Engineer: The target is an S9 family peptidase from Burkholderiales, perhaps just one domain of it, and the binder is a 94-residue minibinder.
Target sequence: MVFSSPAGAQERVQRSFPADALRGALLVTDPPDVQLNAKTARLAPGARIRGANNLLVLSASLAGQKLLVHYTRDGEGLLKDVWILRTDEAARFWPASAEEAARYRFDPAAQTWTR
Starting binder: QPESDDEILKKVIAQIKALVEKLKDKEEPVSGQEYMNLAKKILDDNPALKEALKSRDFFFKLMTAASELNEETGTGLGTQLAMHINFVVQLEDQ

This is the structural model for those sequences.
């Protein structure tokens, strides 16, 4: 049994992002409609958005916010998983496009991209 | 006379383009911390940028121009810089 303190619950929990996740700028306009990197996009049915503390966040609560995220797309190009980044996560390199990702090798255990 | 949003945008895009040209041939990926450091420098050099970024139209134009730089150079550097500028502004506001 792990105890959480009221205000200080593990803020530095390391998250493992999947290899197909990309970094982007998300503007939550009128959910499920959003803008990703200033282009119109849409959240998939059942999309999961996780805050910096890794808890699920309702998309409606994010309306109007411009967020730095990691995201995945489903087979139809809709946004499926979204993680709102902490500063420590933002400080690491992560590719922002499939073309950028293709230039590197991903190590899922280390969460690093290398040539 | 205060700068218009279009004048601010033109200066910031030129600064991002210069950085992209400098960085595009690096073998190692640019870290997110380096992007944040560069973003802070751009913000310091453009005191009106923080206010301009409150406009969704300005943000759209900046990200569009950054995406065009990515395409021209075959990199992710343009959008990474623009994204981190916005991120740094939001951290300072929070």
């Amino acid at each position: 049994m792990v105890f959480s303190s009221p205000a200080g619950a593990q803020e530095r929990v390391q998250r493992s992002f999947p290899a197909d996740a990309l970094r982007g700028a998300l503007l939550v306009t009128d959910p499920p409609d959003v803008q990703l990197n200033a282009k119109t996009a849409r959240l998939a049915p059942g999309a999961r958005i996780r805050g910096a503390n890794n808890l699920l966040v309702l998309s409606a609560s994010l309306a109007g916010q411009k967020l730095l995220v990691h995201y995945t797309r489903d087979g139809e190009g809709l946004l499926k998983d979204v993680w709102i980044l902490r500063t420590d996560e933002a400080a690491r390199f992560w590719p922002a496009s499939a073309e950028e990702a293709a230039r590197y090798r991903f190590d899922p255990a280390a969460q690093t991209w290398t040539r | 006379q205060p700068e218009s949003d279009d004048e601010i945008l033109k200066k910031v895009i030129a600064q991002i383009k210069a950085l992209v040209e400098k960085l595009k041939d690096k073998e190692e990926p640019v870290s997110g911390q380096e992007y944040m450091n560069l973003a802070k420098k751009i913000l310091d050099d453009n005191p009106a940028l923080k206010e301009a970024l409150k406009s969704r139209d300005f943000f759209f134009k900046l990200m569009t121009a950054a995406s065009e730089l990515n395409e021209e150079t075959g990199t992710g550097l343009g959008t990474q810089l623009a994204m981190h500028i916005n991120f740094v502004v939001q951290l300072e506001d929070q």
How does the starting design sit?

Analyst: On a surface built from the target's strands, one helix and nearby loops. In the binder's helix 2, M36 rests against target T87 and A91, while G32 and Q33 make backbone-to-backbone H-bonds with A91. P29, in the loop before it, lies against target F93 and Y104. In helix 4, F59 covers K66, and F60 and M63 lie over A38. In helix 5, M83 contacts R23, G24, A25 and L68, F87 contacts L68, T87 and A90, and the Q80 side chain H-bonds to E100 and the backbone of W94. Everything here, from the structures to any effect on binding, is computed, not measured.

Engineer: The first mutant carries S31→P in the loop before helix 2, F59→L in helix 4 and L91→F in helix 5. How does it fare?

Analyst: It is predicted to be strongly deleterious, so the starting design remains the running best. The contacts don't explain such a large fall. L59 still covers target K66, P31 grazes A91 and F93 as S31 did, and F91 even gains contact with T87. The Q90 side chain loses its H-bond to the backbone of K66, which seems too little to account for the result.

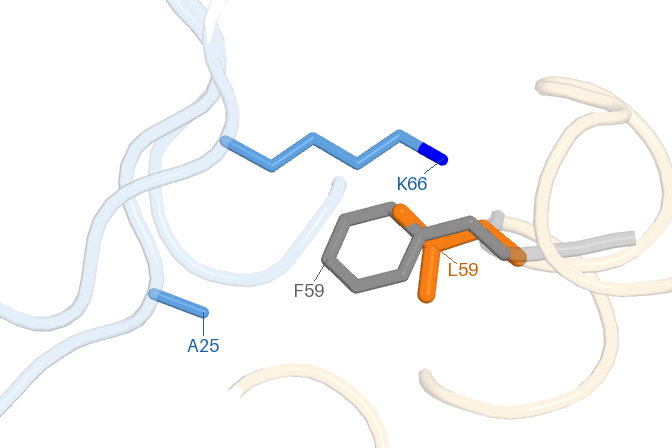
Close-up of F59→L, with the old side chain in gray, the new one in orange and target residues A25 and K66 in blue. These views use one predicted model apiece and draw its polar contacts as dashes; some don't hold up in repeat predictions, and the text doesn't count them.

Engineer: Now E27→R in a loop, with Q80→E and F87→Y in helix 5.

Analyst: Predicted affinity falls sharply, and the edits are dropped. E80 keeps its contact with target A96 but loses the H-bonds Q80 made to E100 and to the backbone of W94. A likely factor is charge, since E80 brings a second negative group near E100. Residue 27 also loses its backbone H-bond to R115, and Y87 no longer reaches T87. A new salt bridge from binder E71 to target K39 does not make up for this.

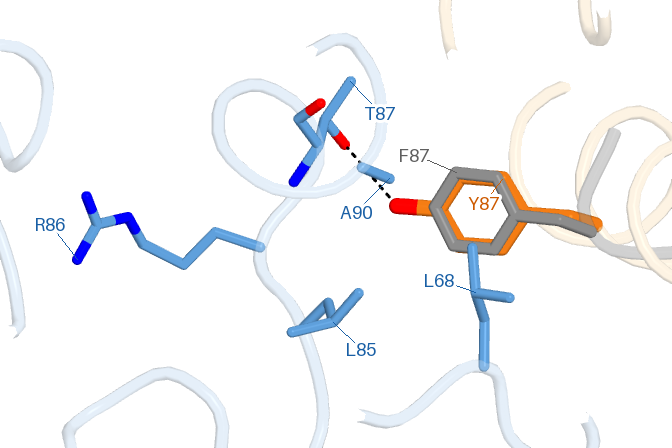
Close-up of F87→Y, with target residues L68, L85, R86, T87 and A90.

Engineer: What about F60→W in helix 4 with M83→Q and Q90→L in helix 5?

Analyst: This mutant is a far poorer predicted binder, and the running best is unchanged. W60 still lies against target A38. Q83, however, keeps only G24 of M83's four neighbors, though it gains an H-bond to N37. L90 loses both the H-bond to the backbone of K66 and the close contact with K66 itself. Swapping nonpolar M83 for a polar side chain probably hurts, but the three edits can't be separated.

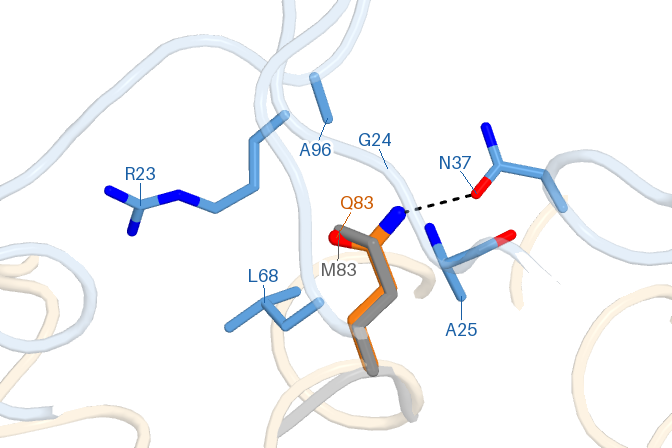
Close-up of M83→Q, with target residues R23, G24, A25, N37, L68 and A96.

Engineer: The next mutant puts charge in three places: F59→R and S67→D in helix 4, and T79→R at the start of helix 5.

Analyst: It is predicted to be beneficial, and it becomes the running best, so R59, D67 and R79 carry forward. D67 forms a salt bridge with target K39, where S67 had no steady contact. R79 lies along N37 and A96, and its side chain H-bonds to the backbone of A96. R59 still covers K66 despite the like charge. The opposite charges of D67 and K39 offer a plausible reason for the gain, though no single edit can claim it.

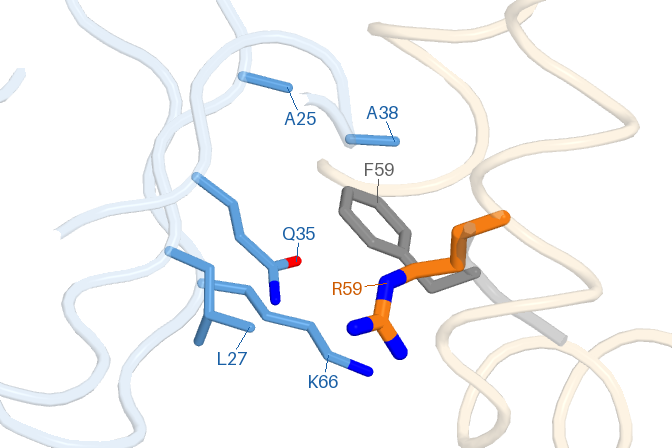
Close-up of F59→R, with target residues A25, L27, Q35, A38 and K66.

Engineer: On that background, take E27→D in the loop, L53→A in helix 3 and R59→K in helix 4.

Analyst: The combination is predicted to be deleterious, and the running best stands. K59 lets go of target K66 and only grazes A38. Since lysine is also positive, charge alone evidently doesn't preserve R59's contact. A53 loses the backbone H-bond that L53 made to K66, and D27 loses the one E27 made to R115. New contacts elsewhere, including one between binder T75 and target R103, don't offset the predicted loss.

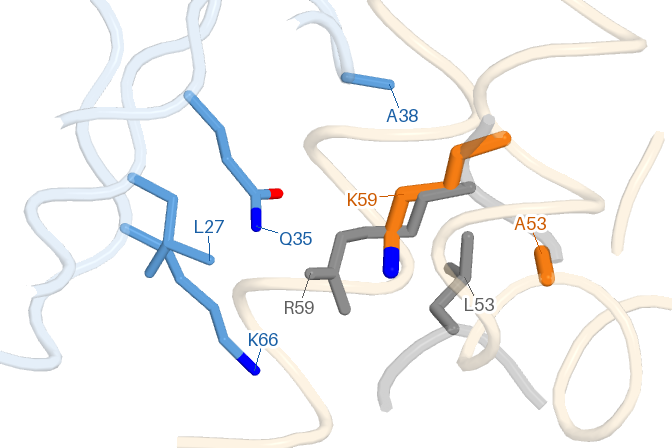
Close-up of R59→K and L53→A, with target residues L27, Q35, A38 and K66.

Engineer: Then R59→H and D67→N in helix 4, plus F87→L in helix 5?

Analyst: Predicted affinity drops steeply, and none of the three is kept. H59 still covers target K66. N67 gives up the salt bridge with K39, though its side chain H-bonds to the backbone of N37. L87 keeps L68 but loses A90, possibly because leucine is smaller than phenylalanine. R79 and M83 also come away from A96, so the damage isn't confined to the edited positions.

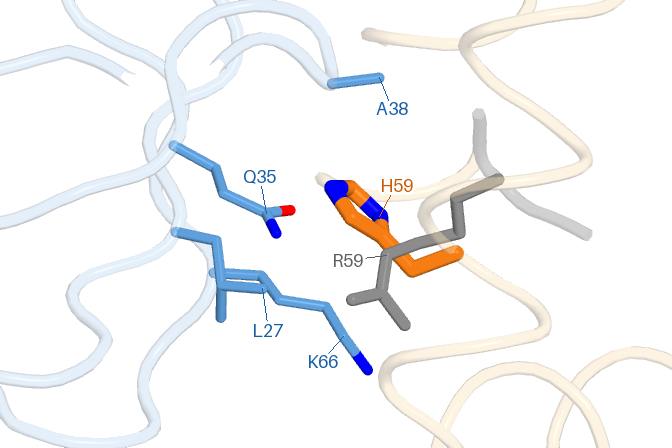
Close-up of R59→H, with target residues L27, Q35, A38 and K66.

Engineer: How about G32→D in helix 2, G74→P in the loop before helix 5 and Q90→H in helix 5?

Analyst: This one is predicted to be strongly deleterious, so the running best holds. The model can't place the mutant reliably on the target, which leaves no new contacts to read. At stake were the backbone H-bonds from G32 to target A91 and from G74 to R103, and Q90's contact with K66. Glycine has no side chain, so D32 may simply need room that isn't there.

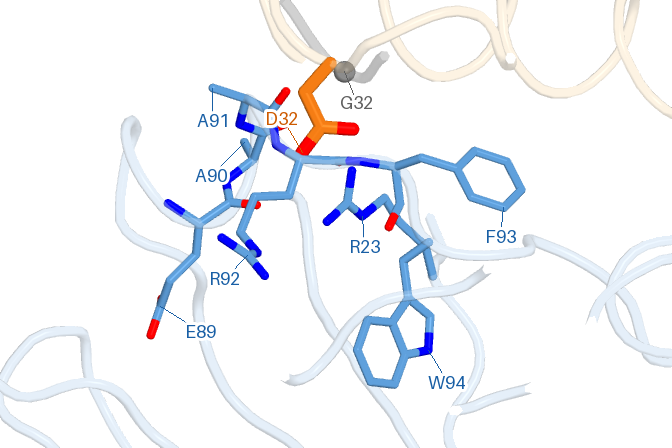
Close-up of G32→D, the variant laid onto the earlier design's pose, with target residues R23, E89, A90, A91, R92, F93 and W94.

Engineer: Three edits in helix 5 come together here: Q80→F, H84→E and F87→L.

Analyst: The mutant is a much poorer predicted binder and is set aside. Again there is no trustworthy placement. In the running best, the Q80 side chain H-bonds to target E100 and to the backbone of W94. The nonpolar side chain of F80 can't form such bonds, which may be part of the problem. H84 had only light contact with R23, L68 and A90, and F87 lay against L68 and A90.

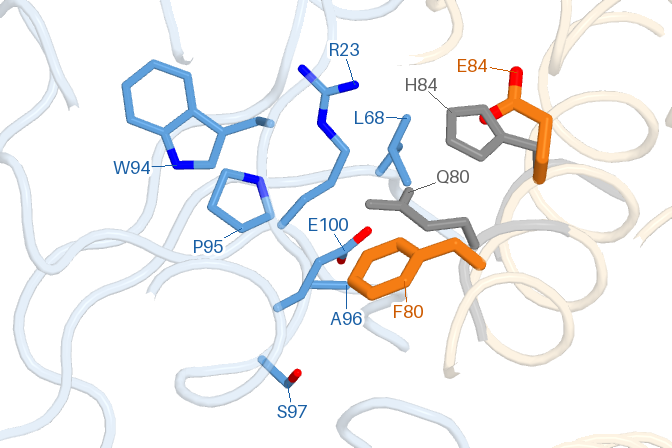
Close-up of Q80→F and H84→E, the variant laid onto the earlier design's pose, with target residues R23, L68, W94, P95, A96, S97 and E100.

Engineer: What happens with P29→E and S31→A in the loop and G32→E at the start of helix 2?

Analyst: A large drop in predicted affinity, with no change to the running best. The binder settles in a different pose. E29 and A31 have no lasting contact with the target, whereas P29 had rested against F93 and Y104. E32 merely brushes T87, and the backbone pairing with A91 is gone. A charged side chain is probably a poor replacement for P29 beside those two aromatic residues, but the edits at 31 and 32 may matter as much.

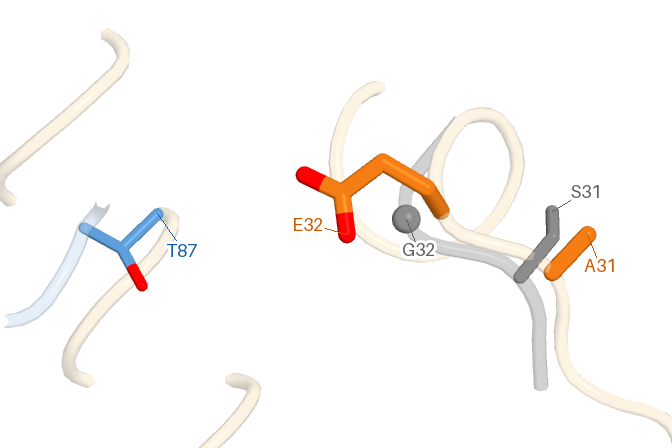
Close-up of G32→E and S31→A, the old binder laid onto the new pose, with target residue T87.

Engineer: Next, Q33→I in helix 2, L53→T in helix 3 and R56→T in helix 4.

Analyst: Predicted to be deleterious, though not drastically, so the running best stays. I33 keeps both the backbone H-bonding and the contact with target A91, and T56 grazes Q35 just as R56 did. The visible losses are around K66: T53 no longer makes the backbone H-bond, and the unedited R59 moves out of contact. That weakened hold on K66 may contribute, but the contacts don't show which edit is responsible.

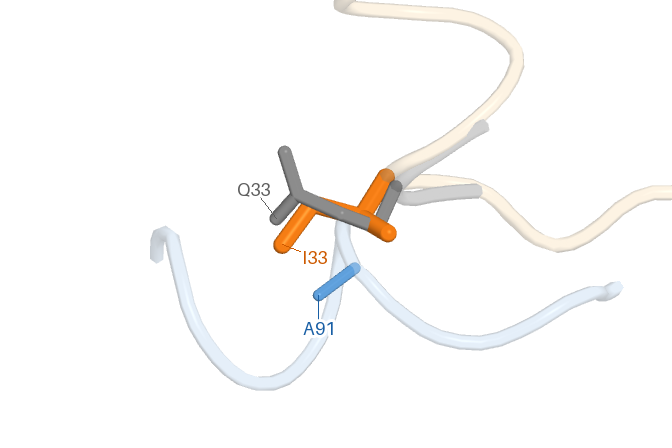
Close-up of Q33→I, with target residue A91.

Engineer: And S31→G in the loop, L53→F in helix 3 and Q80→L in helix 5?

Analyst: The model expects much weaker binding, and the edits are not carried forward. The mutant has no dependable pose. L80, like F80 before it, has a nonpolar side chain that can't replace Q80's H-bonds to target E100 and the W94 backbone, a reasonable suspect. S31 had touched A91 and F93 only lightly, while L53 had a backbone H-bond to K66.

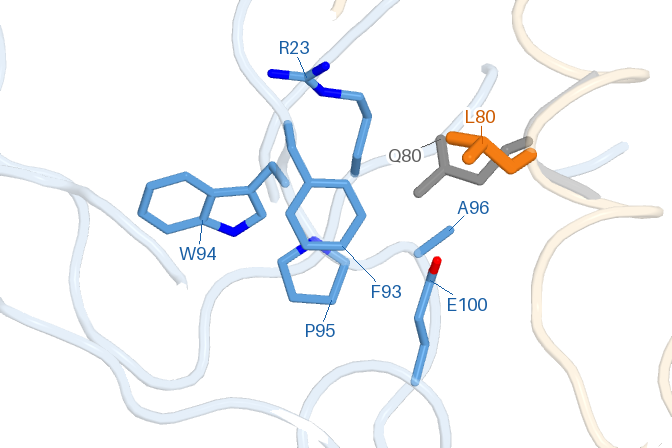
Close-up of Q80→L, the variant laid onto the earlier design's pose, with target residues R23, F93, W94, P95, A96 and E100.

Engineer: Now R59→Y and D67→E in helix 4, with F87→Y in helix 5.

Analyst: This mutant is predicted to be neutral, so the running best isn't replaced. Y59 still covers target K66. Y87 keeps L68 and A90 and adds an H-bond to T87, plausibly because tyrosine retains the aromatic ring and brings a polar group. Against that, E67 loses the salt bridge with K39 and only skims N37, and M83 loses A96. Gains and losses may roughly cancel.

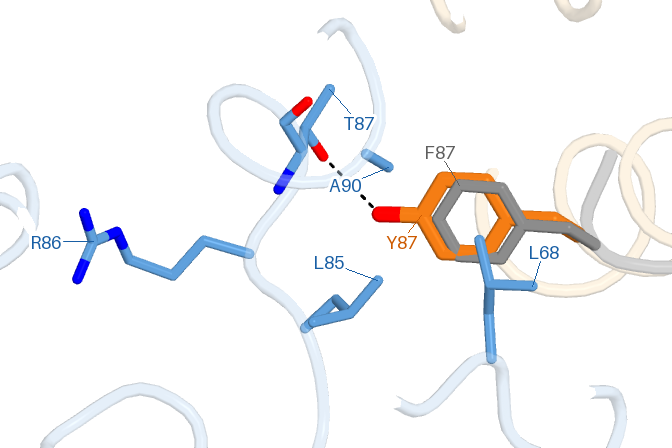
Close-up of F87→Y, with target residues L68, L85, R86, T87 and A90.

Engineer: How does E27→I in the loop do alongside M83→V and F87→L in helix 5?

Analyst: Very poorly by prediction: affinity falls a long way, and the running best remains. No reliable pose emerges. Before the edits, M83 lay across target R23, G24, A25, L68 and A96, with F87 beside it on L68 and A90. Valine and leucine are smaller than the residues they replace, so the pair may fill this area less well. E27's backbone H-bond to R115 was also at stake.

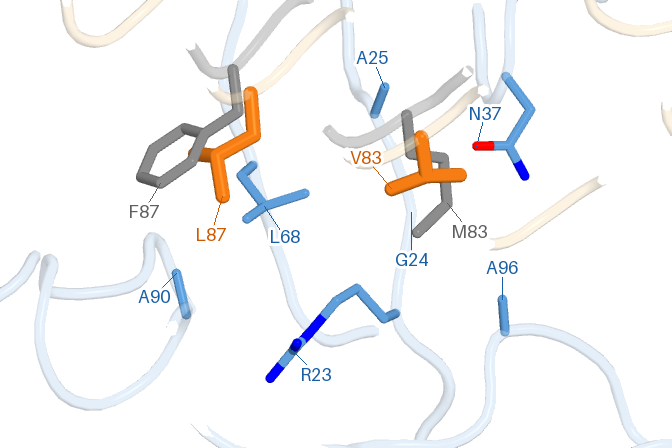
Close-up of M83→V and F87→L, with target residues R23, G24, A25, N37, L68, A90 and A96.

Engineer: S31→Y in the loop, Q33→I in helix 2 and M83→S in helix 5 are combined next.

Analyst: The result is a poorer predicted binder, and the running best is kept. Y31 gains contact with target R92 and F93, and I33 holds A91 as Q33 did. S83, though, has only faint contact with A25, N37 and L68. A small, polar serine likely can't cover what M83 covered. R59 also loses K66, as does the backbone H-bond from L53.

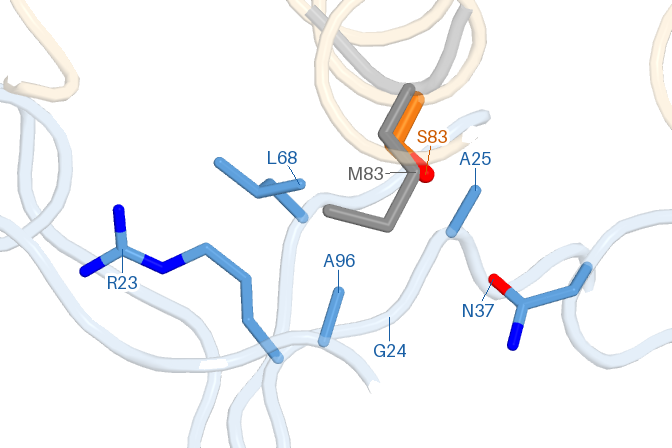
Close-up of M83→S, with target residues R23, G24, A25, N37, L68 and A96.

Engineer: What about P29→Y and S31→M in the loop and M36→Y in helix 2?

Analyst: Strongly deleterious, according to the prediction, and nothing is carried forward. The complex can't be modelled with confidence. P29 had rested against target F93 and Y104, and M36 against A91. The bulk of Y36 may be hard to fit there, but with three neighboring edits and no pose, that is only a guess.

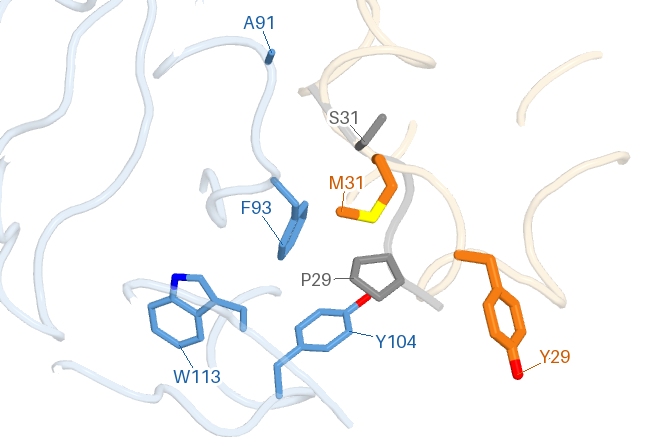
Close-up of P29→Y and S31→M, the variant laid onto the earlier design's pose, with target residues A91, F93, Y104 and W113.

Engineer: Then Q33→E in helix 2, M63→L in helix 4 and F87→K in helix 5.

Analyst: The mutant is predicted to bind far less well than the running best, which stays. Its placement is unreliable too. F87 had lain against target L68 and A90, a nonpolar patch where the positive charge of K87 is probably unwelcome. Q33 had contacted A91 and M63 had contacted N37, so those edits could also contribute.

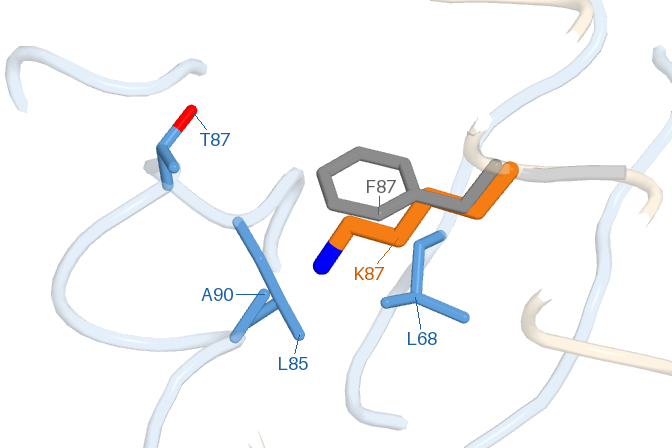
Close-up of F87→K, the variant laid onto the earlier design's pose, with target residues L68, L85, T87 and A90.

Engineer: D67→E in helix 4 is tried with R79→F and M83→K in helix 5.

Analyst: Predicted affinity plunges, and the running best survives. Once more there is no pose to trust. M83 had touched target R23 among others, so K83 may set two positive charges near each other. F79 also can't reproduce the side-chain H-bond from R79 to the backbone of A96. E67 appeared earlier in a mutant predicted to be neutral, so it is a less obvious culprit.

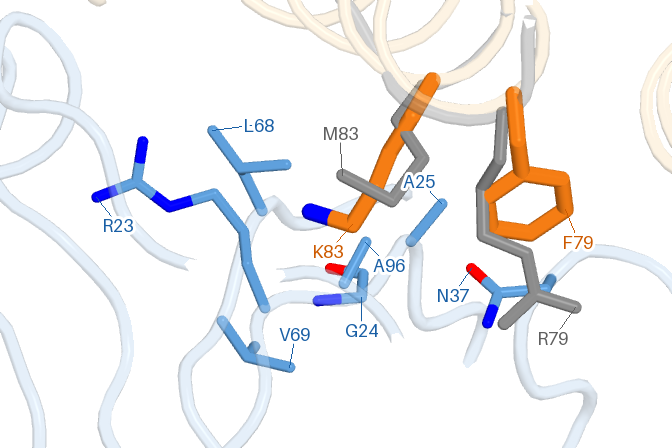
Close-up of M83→K and R79→F, the variant laid onto the earlier design's pose, with target residues R23, G24, A25, N37, L68, V69 and A96.

Engineer: And F60→N with T64→N in helix 4, plus H84→M in helix 5?

Analyst: This is a better predicted binder and replaces the running best, with all three edits carried forward. M84 lies firmly against target L68 and A90, which H84 only grazed. A nonpolar side chain plausibly suits that patch. N60 rests on A38, where F60 had been contacting K39, and N64 lightly touches N37, A38 and K39. The gain comes despite losing the D67–K39 salt bridge and L53's backbone H-bond to K66. Credit can't be divided among the edits.

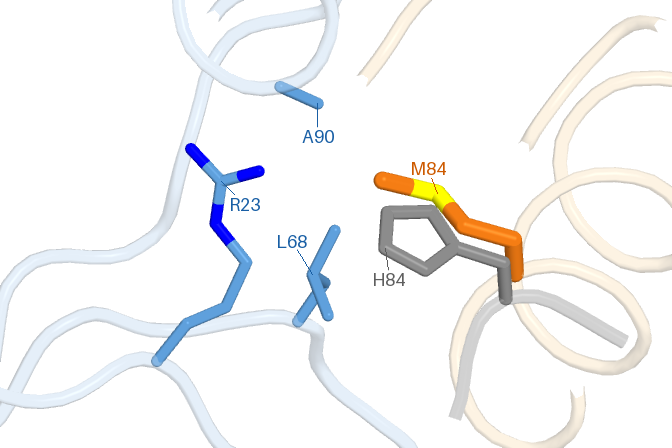
Close-up of H84→M, with target residues R23, L68 and A90.

Engineer: Which design finishes as the overall best, and how does it compare with the start?

Analyst: That last mutant does, and it is predicted to be a far better binder than the starting design. It differs by six edits: F59→R, F60→N, T64→N, S67→D, T79→R and H84→M.
Final binder: QPESDDEILKKVIAQIKALVEKLKDKEEPVSGQEYMNLAKKILDDNPALKEALKSRDFRNKLMNAADELNEETGTGLGRQLAMMINFVVQLEDQ

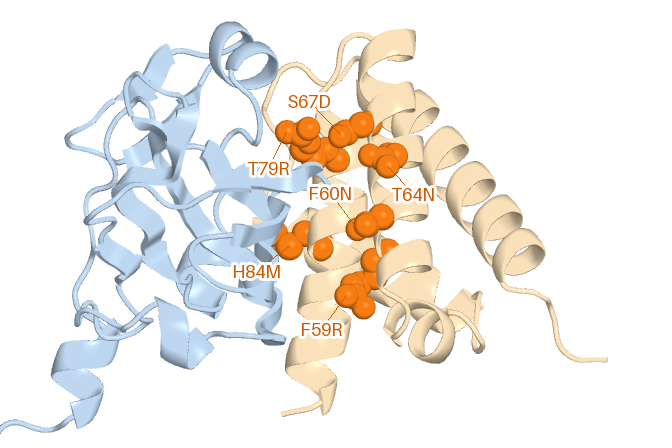
The whole final complex, with the target in pale blue, the binder in pale orange and the side chains that differ from the start as orange spheres.

Engineer: So what does this target want from a binder?

Analyst: The predictions favor a nonpolar center in helix 5. M83 covers target R23, G24, A25 and L68, while M84 and F87 cover L68 and A90. Q, V, S and K at 83 all came in losing mutants, as did L and K at 87. Y87 appeared in one strongly deleterious mutant and one neutral one, so an aromatic ring there remains plausible.

Beside that center, the predictions favor a neutral side chain at 80 that can H-bond to E100 and the W94 backbone: Q80 stays, while E, F and L all came with large losses. R79 suits the edge by N37 and A96. At 59, R is the best-supported choice for covering K66. Y came in a neutral mutant, and K and H in losing ones.

On the helix 2 side, keep G32 free of a side chain, since both D and E came with large losses. Keep P29 against F93 and Y104, and M36 against T87 and A91. Q33 is also the safer choice, although I33 held the same contacts.

Some points stay open. D67 arrived with a predicted gain, yet its salt bridge to K39 is absent from the final model, so that bond doesn't look essential. Nor does L53's backbone H-bond to K66. Because every mutant combined three edits, these are leanings about positions, not proof for any single residue.